# Nanobody substitutions against an AraC effector-binding domain

The target was an AraC effector-binding domain-containing protein from Bacilli.

Target sequence: MELTIISSVRTNNFNDDRLMEKIAGLWKEASSHLNQNQIIYGVYHNYESDYKGDYTLSIAIEDSQGNPSLKIPKNGNYEIVHVDTTDEQGVVHTWKKIWESEDSRTLTRAYTYDFEKYYPNGDIEIYIAIEH

Starting nanobody, numbered sequentially rather than by an antibody scheme: QVQLVESGGGLVQTGDSLRLSCAASGRTSSLNGMGWFRQAPGKERELVAAITIIKGTTYYADFAKGRFTISRDNAKNMLYLRMSSLKPEDTAVYYCAAVHAYTGLTEEEMYVYWGQGTQVTVSS

The two are predicted to dock like this:
Amino acid sequence: MELTIISSVRTNNFNDDRLMEKIAGLWKEASSHLNQNQIIYGVYHNYESDYKGDYTLSIAIEDSQGNPSLKIPKNGNYEIVHVDTTDEQGVVHTWKKIWESEDSRTLTRAYTYDFEKYYPNGDIEIYIAIEH
Amino acid sequence: QVQLVESGGGLVQTGDSLRLSCAASGRTSSLNGMGWFRQAPGKERELVAAITIIKGTTYYADFAKGRFTISRDNAKNMLYLRMSSLKPEDTAVYYCAAVHAYTGLTEEEMYVYWGQGTQVTVSS
């Protein structure tokens, strides 16, 4: 899967006092390059360690110009989780469930590329890279 | 750029209904959510209600559930807040706000565009 990065930020979910400002700025920076008729990807990559460490979050779209910024392996193994969009904190709660599964060793994450897919119809899925 | 202009505030009596309006203009196609916030004297600004633009999914603060209704007219780029059974504690400046992100609509920090506010005063 070949993607073009539109905007990126480096942050940490537990140690960055400006996390929410960075996320808001990330979407604002991307906004001039997005439309509502395409799938939008929120890509988590360049992990320092596990989910408690620093990471890069990038807003990306499918590459159409033959010059992708990211190449995510098509043959990777993913756990796919549908987000409950009626939940006001659905994305956050979904990630918390993923972290709980990881802590209990029910899920073994690869920490390569993980991503949120935002569909034109408003549906949201989270793809988690897993190890065998 | 997005600009937001609220209207419809005023002085009302306890038990009255009131509808607030917010006209959005500029590059509104980049928005994915809108909301209403309020700030009473001496208090922090707080969420009243939010709505997603694509699905029209709504979120309400507990004090607003059953009394307030957020809605949007996509063709007119208008956001509304219908308030019923108004109480003196609903007295506040009400702000329209908008967000680019697809998530975090209940988090004030996610909102990047804000109106100037409209005063609602509910007398006993």

All structures and binding effects described here were predicted by a model, not measured at the bench.

## CDR2 and the CDR3 tyrosine

The first trial, I53V, shortened a CDR2 side chain that had no consistent contact with the target. The variant was about as likely to bind as the starting design, by the model. The valine only grazed the target's Q36, so the missing methyl group probably mattered little. The starting design remained the template, the best design so far and the basis for the next trial.

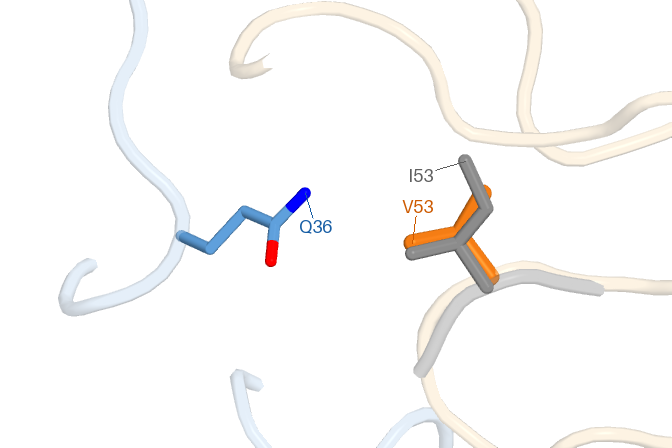
I53V beside the target's Q36, with the old side chain in gray, the new one in orange and the target in blue. Here and below, any dashes link polar atoms that lie close in one sampled model; the text counts only contacts that most of the models share.

Y102S replaced a CDR3 tyrosine that lay against the target's W27, I40 and Y118. It was predicted to destabilize the complex severely. The model could no longer place the nanobody with confidence, leaving no new contacts to interpret. A serine is presumably too small and polar to cover the aromatic and aliphatic surface that the ring had occupied.

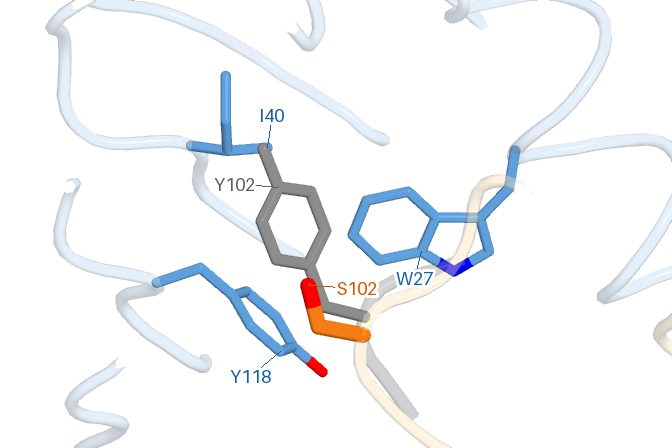
Y102S with the target's W27, I40 and Y118.

## Polar contacts of CDR1 and CDR2

In CDR1, S29N changed a residue whose backbone hydrogen-bonded to the target's Q36. The predicted stability of the complex hardly moved. The asparagine only brushed Q36, which suggests that the original bond contributed little.

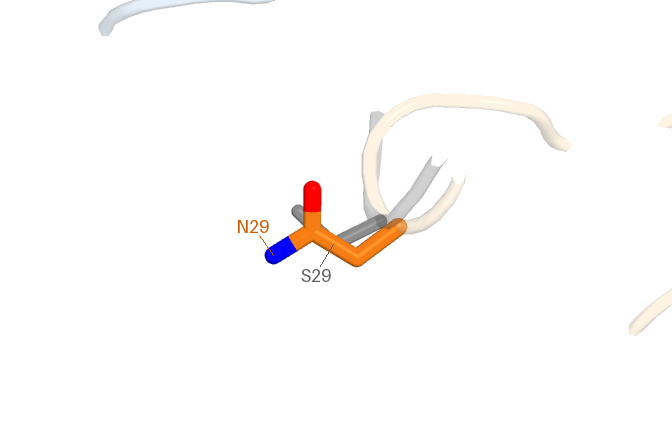
S29N, with no target residue near enough to be drawn.

K55R exchanged a CDR2 lysine that hydrogen-bonded to the target's T85, rested against G122 and D123, and formed a salt bridge with D123. By the model, binding was about equally likely. Arginine kept the hydrogen bond, the salt bridge and the G122 contact, and added a bond to the backbone of the target's N121. Meanwhile, the binder's S30 and I54 lost their packing. Either positive side chain apparently suited this acidic spot.

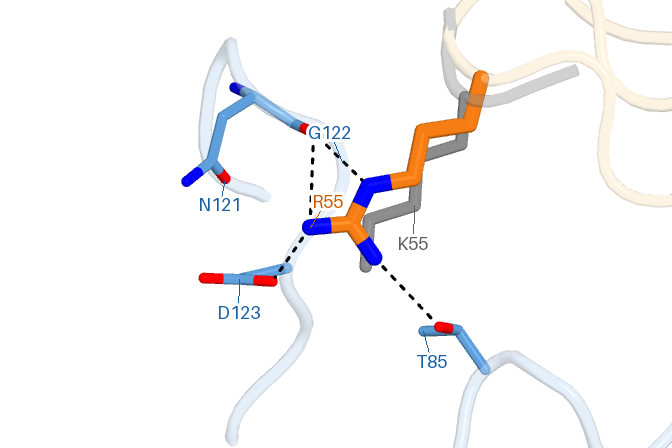
K55R among the target's T85, N121, G122 and D123.

S30D put a carboxylate on a CDR1 residue that sat against the target's S31. This design was less likely to bind, by the model. The aspartate still touched S31, so the contacts did not explain the loss. One possibility is the cost of partly removing a charge from water without giving it a partner.

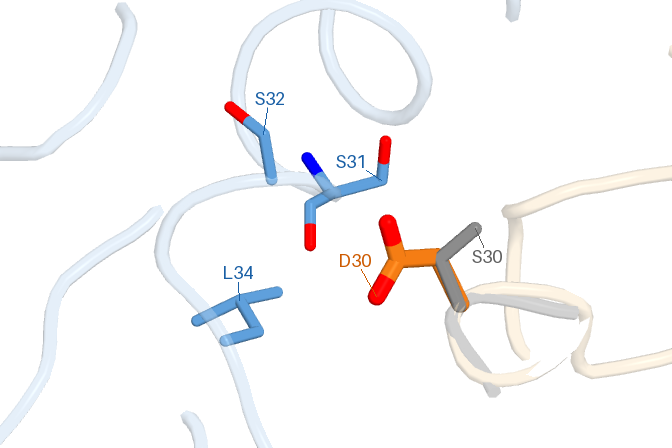
S30D near the target's S31, S32 and L34.

R27G removed a CDR1 side chain that leaned on the target's S32 and hydrogen-bonded to its backbone. The prediction was essentially unchanged. Glycine made no lasting contact, so the arginine's interactions seemed dispensable, as exposed polar contacts often are.

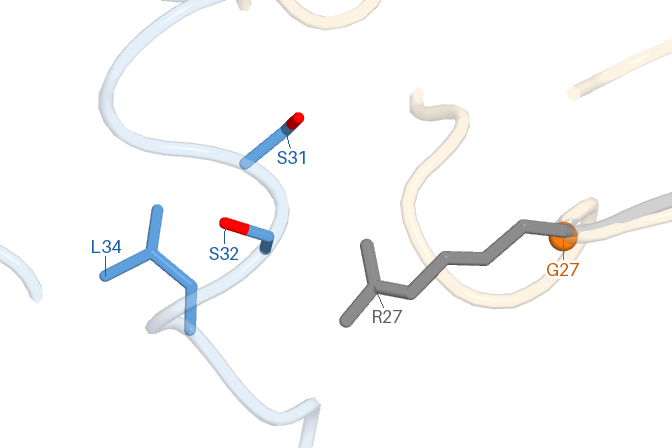
R27G alongside the target's S31, S32 and L34.

## CDR3 and CDR2 against the target's loops and helix

T106V swapped a hydroxyl for a methyl group on a CDR3 residue touching the target's E88. The substitution was predicted to stabilize the complex, and this design became the template. Valine lay against E88 just as threonine had, while the binder's S30 lost contact with the target's S31. Nothing in these contacts clearly accounted for the gain.

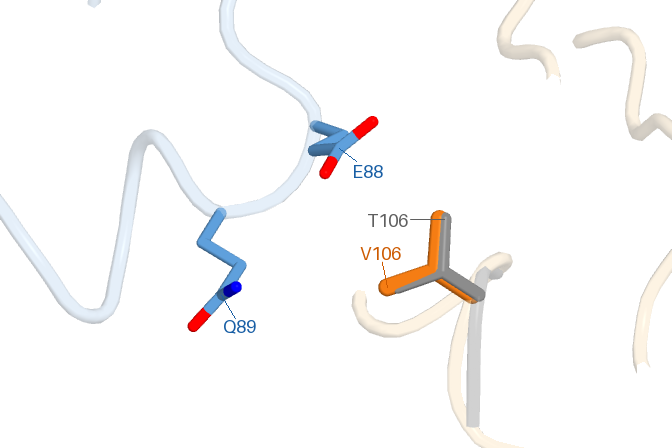
T106V next to the target's E88 and Q89.

K55F placed an aromatic ring where the CDR2 lysine had bonded to the target's T85 and paired with D123. By the model, the nanobody became far less likely to bind, and no reliable arrangement of the complex emerged. Phenylalanine's side chain can supply neither interaction. Since arginine had been tolerated, the likely requirement was a positively charged hydrogen-bond donor.

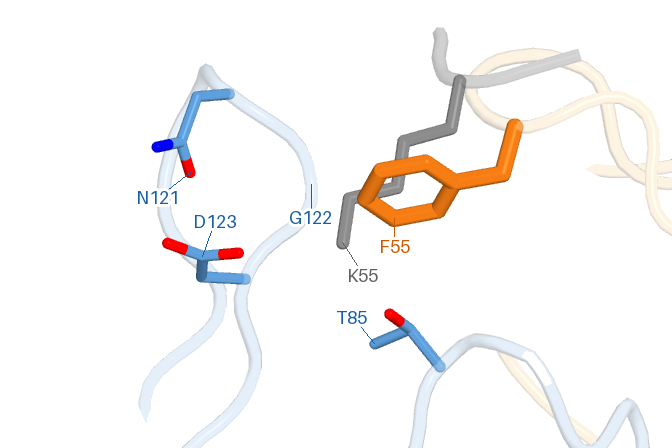
K55F with the target's T85, N121, G122 and D123.

Back in CDR3, E109W replaced a glutamate that rested on the target's M20. A large destabilization was predicted. The nanobody's position became uncertain, so the cause could only be guessed: the bulky indole may have crowded the target's helix or disturbed the fold of CDR3.

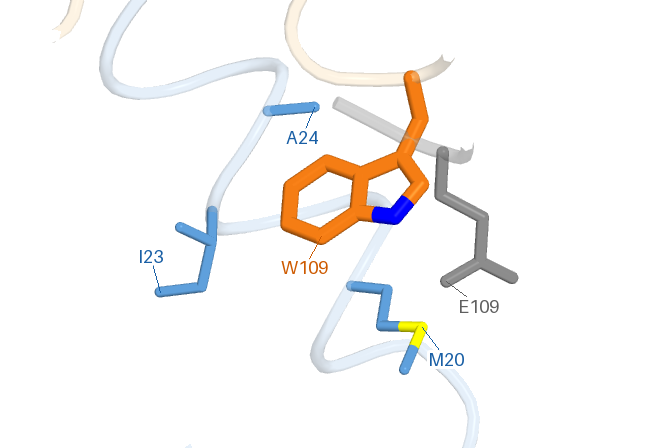
E109W by the target's M20, I23 and A24.

A101V enlarged a CDR3 alanine that lay against the target's W27. Binding became much less likely, by the model, which found no convincing placement for the variant. There was probably too little room for a branched side chain between the loop and the tryptophan, and any shift could also have displaced the binder's neighboring Y102.

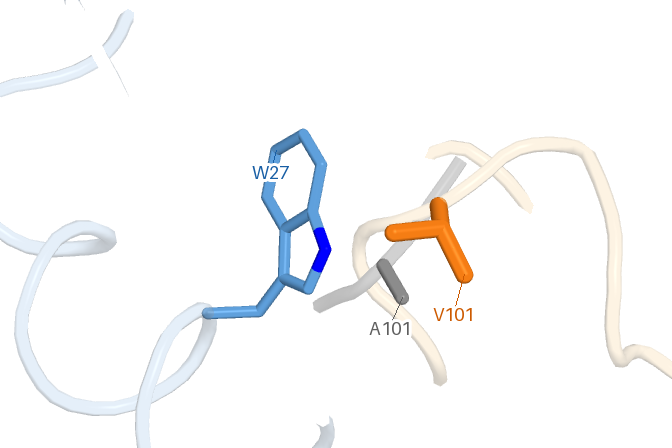
A101V and the target's W27.

I54G stripped away a CDR2 side chain that touched the target's N121. It was predicted to destabilize the complex. Glycine had no persistent contact with the target, and the lost packing, perhaps together with a looser loop beside the binder's K55, was the likely cause.

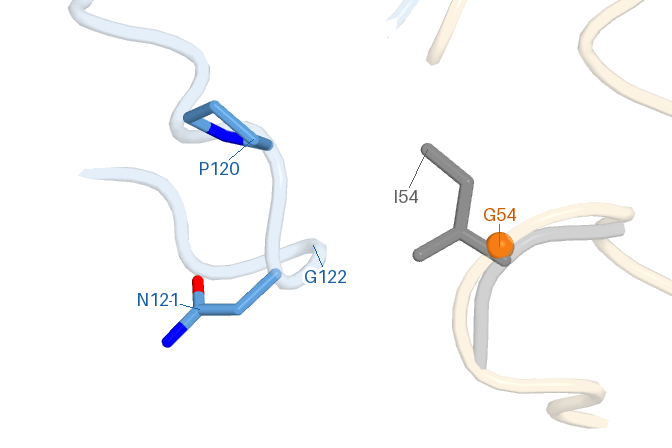
I54G facing the target's P120, N121 and G122.

V106G removed the CDR3 valine that sat against the target's E88. The model found binding about as likely as before, and the template kept its valine. Glycine made a backbone hydrogen bond to E88, and the binder's S30 regained the target's S31. These contacts may have offset the lost packing, and a hydrophobic side chain did not seem essential here.

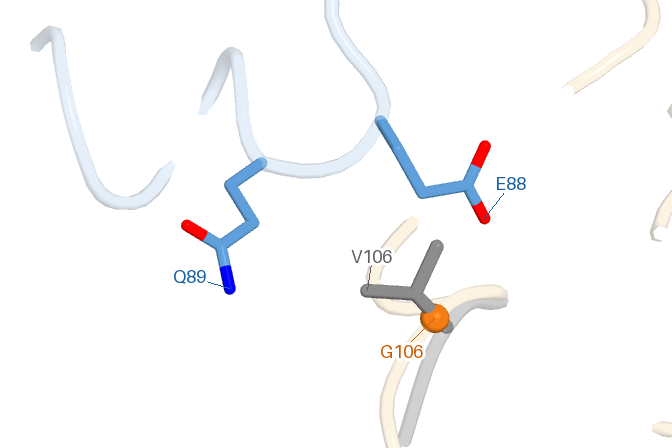
V106G beside the target's E88 and Q89.

G104Y added a large ring at a CDR3 position that had made no regular contact with the target. This design was more likely to bind, by the model, and became the template, now carrying V106 and Y104. The tyrosine packed against the target's M20, I23 and V92, although the binder's S29 lost its bond to the target's Q36. The ring probably covered a hydrophobic patch between helices that glycine could not reach.

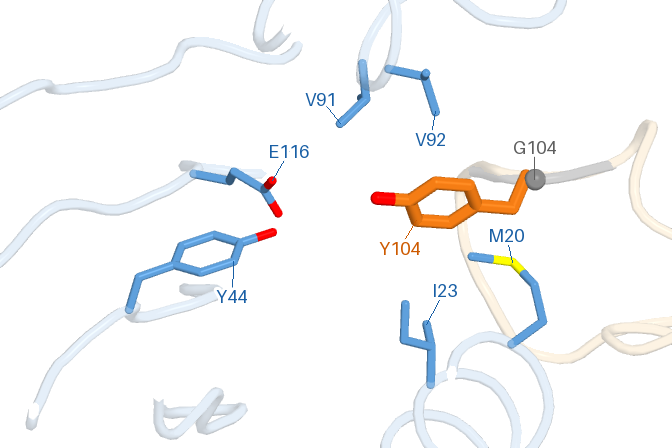
G104Y among the target's M20, I23, Y44, V91, V92 and E116.

## The CDR1 edge and the target's E88 loop

S30G deleted the CDR1 side chain that, in this template, touched the target's S31. It was predicted neither to stabilize nor to destabilize the complex appreciably, and was not kept. Glycine lost that contact, and several others shifted: for instance, the binder's T57 replaced its Y59 in bonding to the backbone of the target's T85. With serine dispensable, the earlier S30D penalty more likely came from adding aspartate than from losing serine.

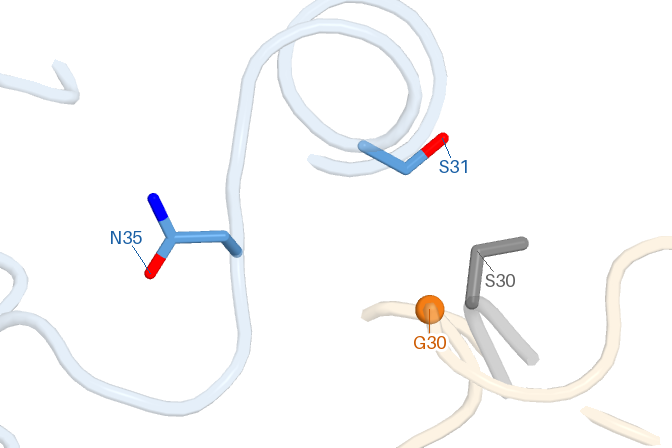
S30G near the target's S31 and N35.

V106T restored the original threonine where valine lay against the target's E88. The modelled likelihood of binding stayed about level, so valine remained. Threonine also touched E88, while the binder's T103 lost contact with the target's Y118. Valine's earlier advantage was not evident with Y104 present, suggesting a weak or context-dependent preference.

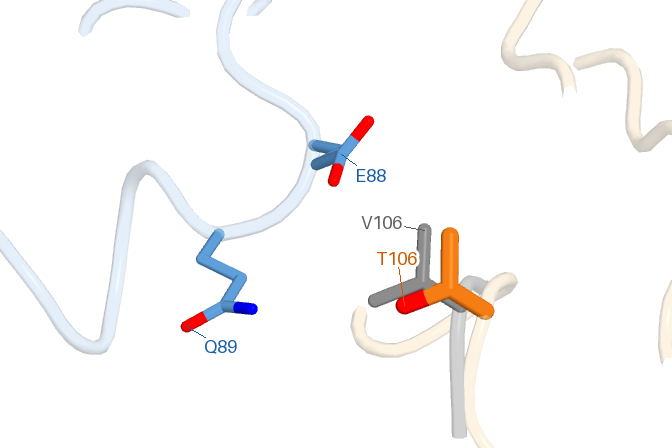
V106T with the target's E88 and Q89.

N32R lengthened a CDR1 residue that hydrogen-bonded to the target's N35 and gave it a positive charge. The model predicted a more stable complex, and the substitution joined the template. Arginine itself only skimmed the target's L34, N35 and Q36. Elsewhere, the binder's I54 gained the target's G122, and the binder's T57 met the target's T86 and took over the T85 backbone bond from the binder's Y59. The binder's T103 and V106 lost their contacts with the target's Y118 and E88, respectively. The benefit may have been indirect, but S30G had produced similar shifts without a gain, so the cause remained unclear.

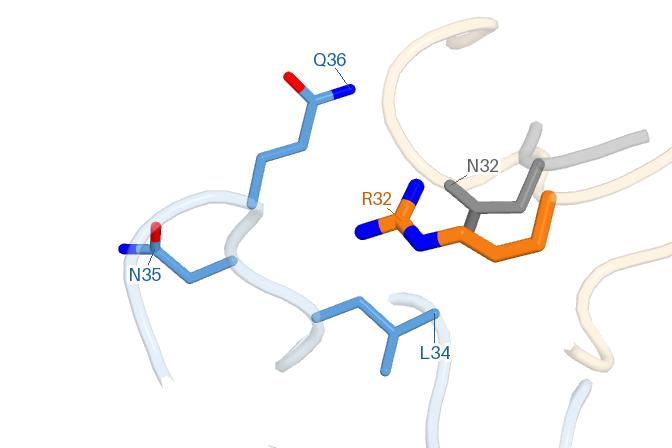
N32R alongside the target's L34, N35 and Q36.

L105F changed a CDR3 leucine that packed against the target's E88 and bonded to it through the backbone. The variant was about as likely to bind as the template, by the model, and leucine stayed. Phenylalanine made only glancing contact with E88, and the binder's T57 lost the target's D87. The ring seemingly found nothing extra to cover on this polar loop.

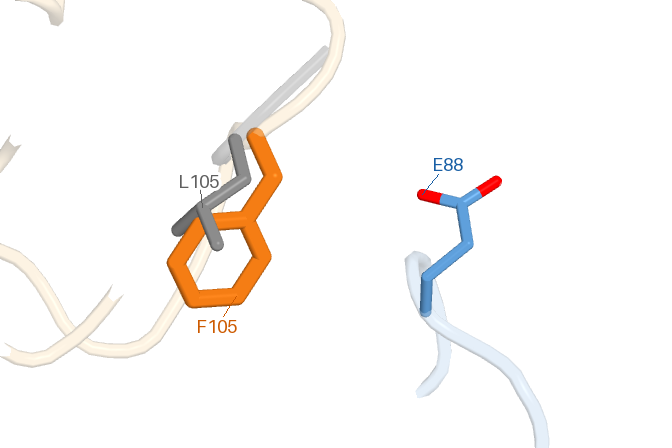
L105F beside the target's E88.

## The whole interface

The best design combined N32R, G104Y and T106V. By the model, it was far more likely to bind than the starting nanobody, and its interface was predicted with confidence.

Final sequence: QVQLVESGGGLVQTGDSLRLSCAASGRTSSLRGMGWFRQAPGKERELVAAITIIKGTTYYADFAKGRFTISRDNAKNMLYLRMSSLKPEDTAVYYCAAVHAYTYLVEEEMYVYWGQGTQVTVSS

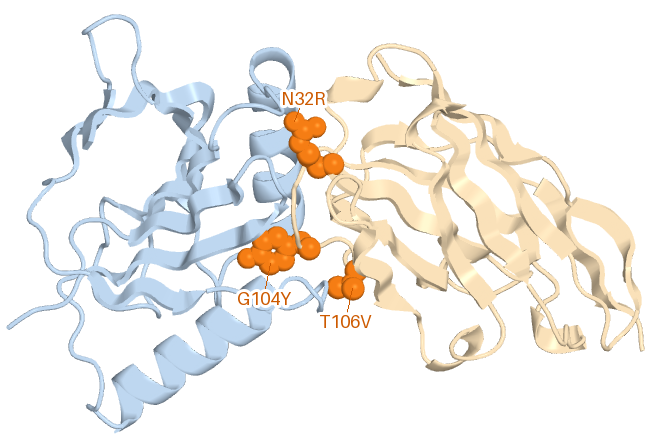
The final complex, with the target in pale blue, the binder in pale orange and the side chains that differ from the start as orange spheres.

The predictions favored a binder whose CDR3 covered the target's hydrophobic surface with well-fitted side chains. That meant a tyrosine at 102 against the target's W27, I40 and Y118, another at 104 against the target's M20, I23 and V92, and a small alanine at 101 beside the target's W27. In CDR2, they favored lysine or arginine at 55 to engage the target's T85 and D123, supported by a packing side chain such as isoleucine at 54.

Arginine at binder position 32 and valine at 106 were favored for less clear reasons, and valine only in the original background. Binder positions 27, 29, 53 and 105 tolerated the substitutions tried. The changes to avoid in the binder, by the model, were losing the ring at 102, replacing the charge at 55 with an aromatic group, adding bulk at 101 or 109, and placing glycine at 54 or aspartate at 30.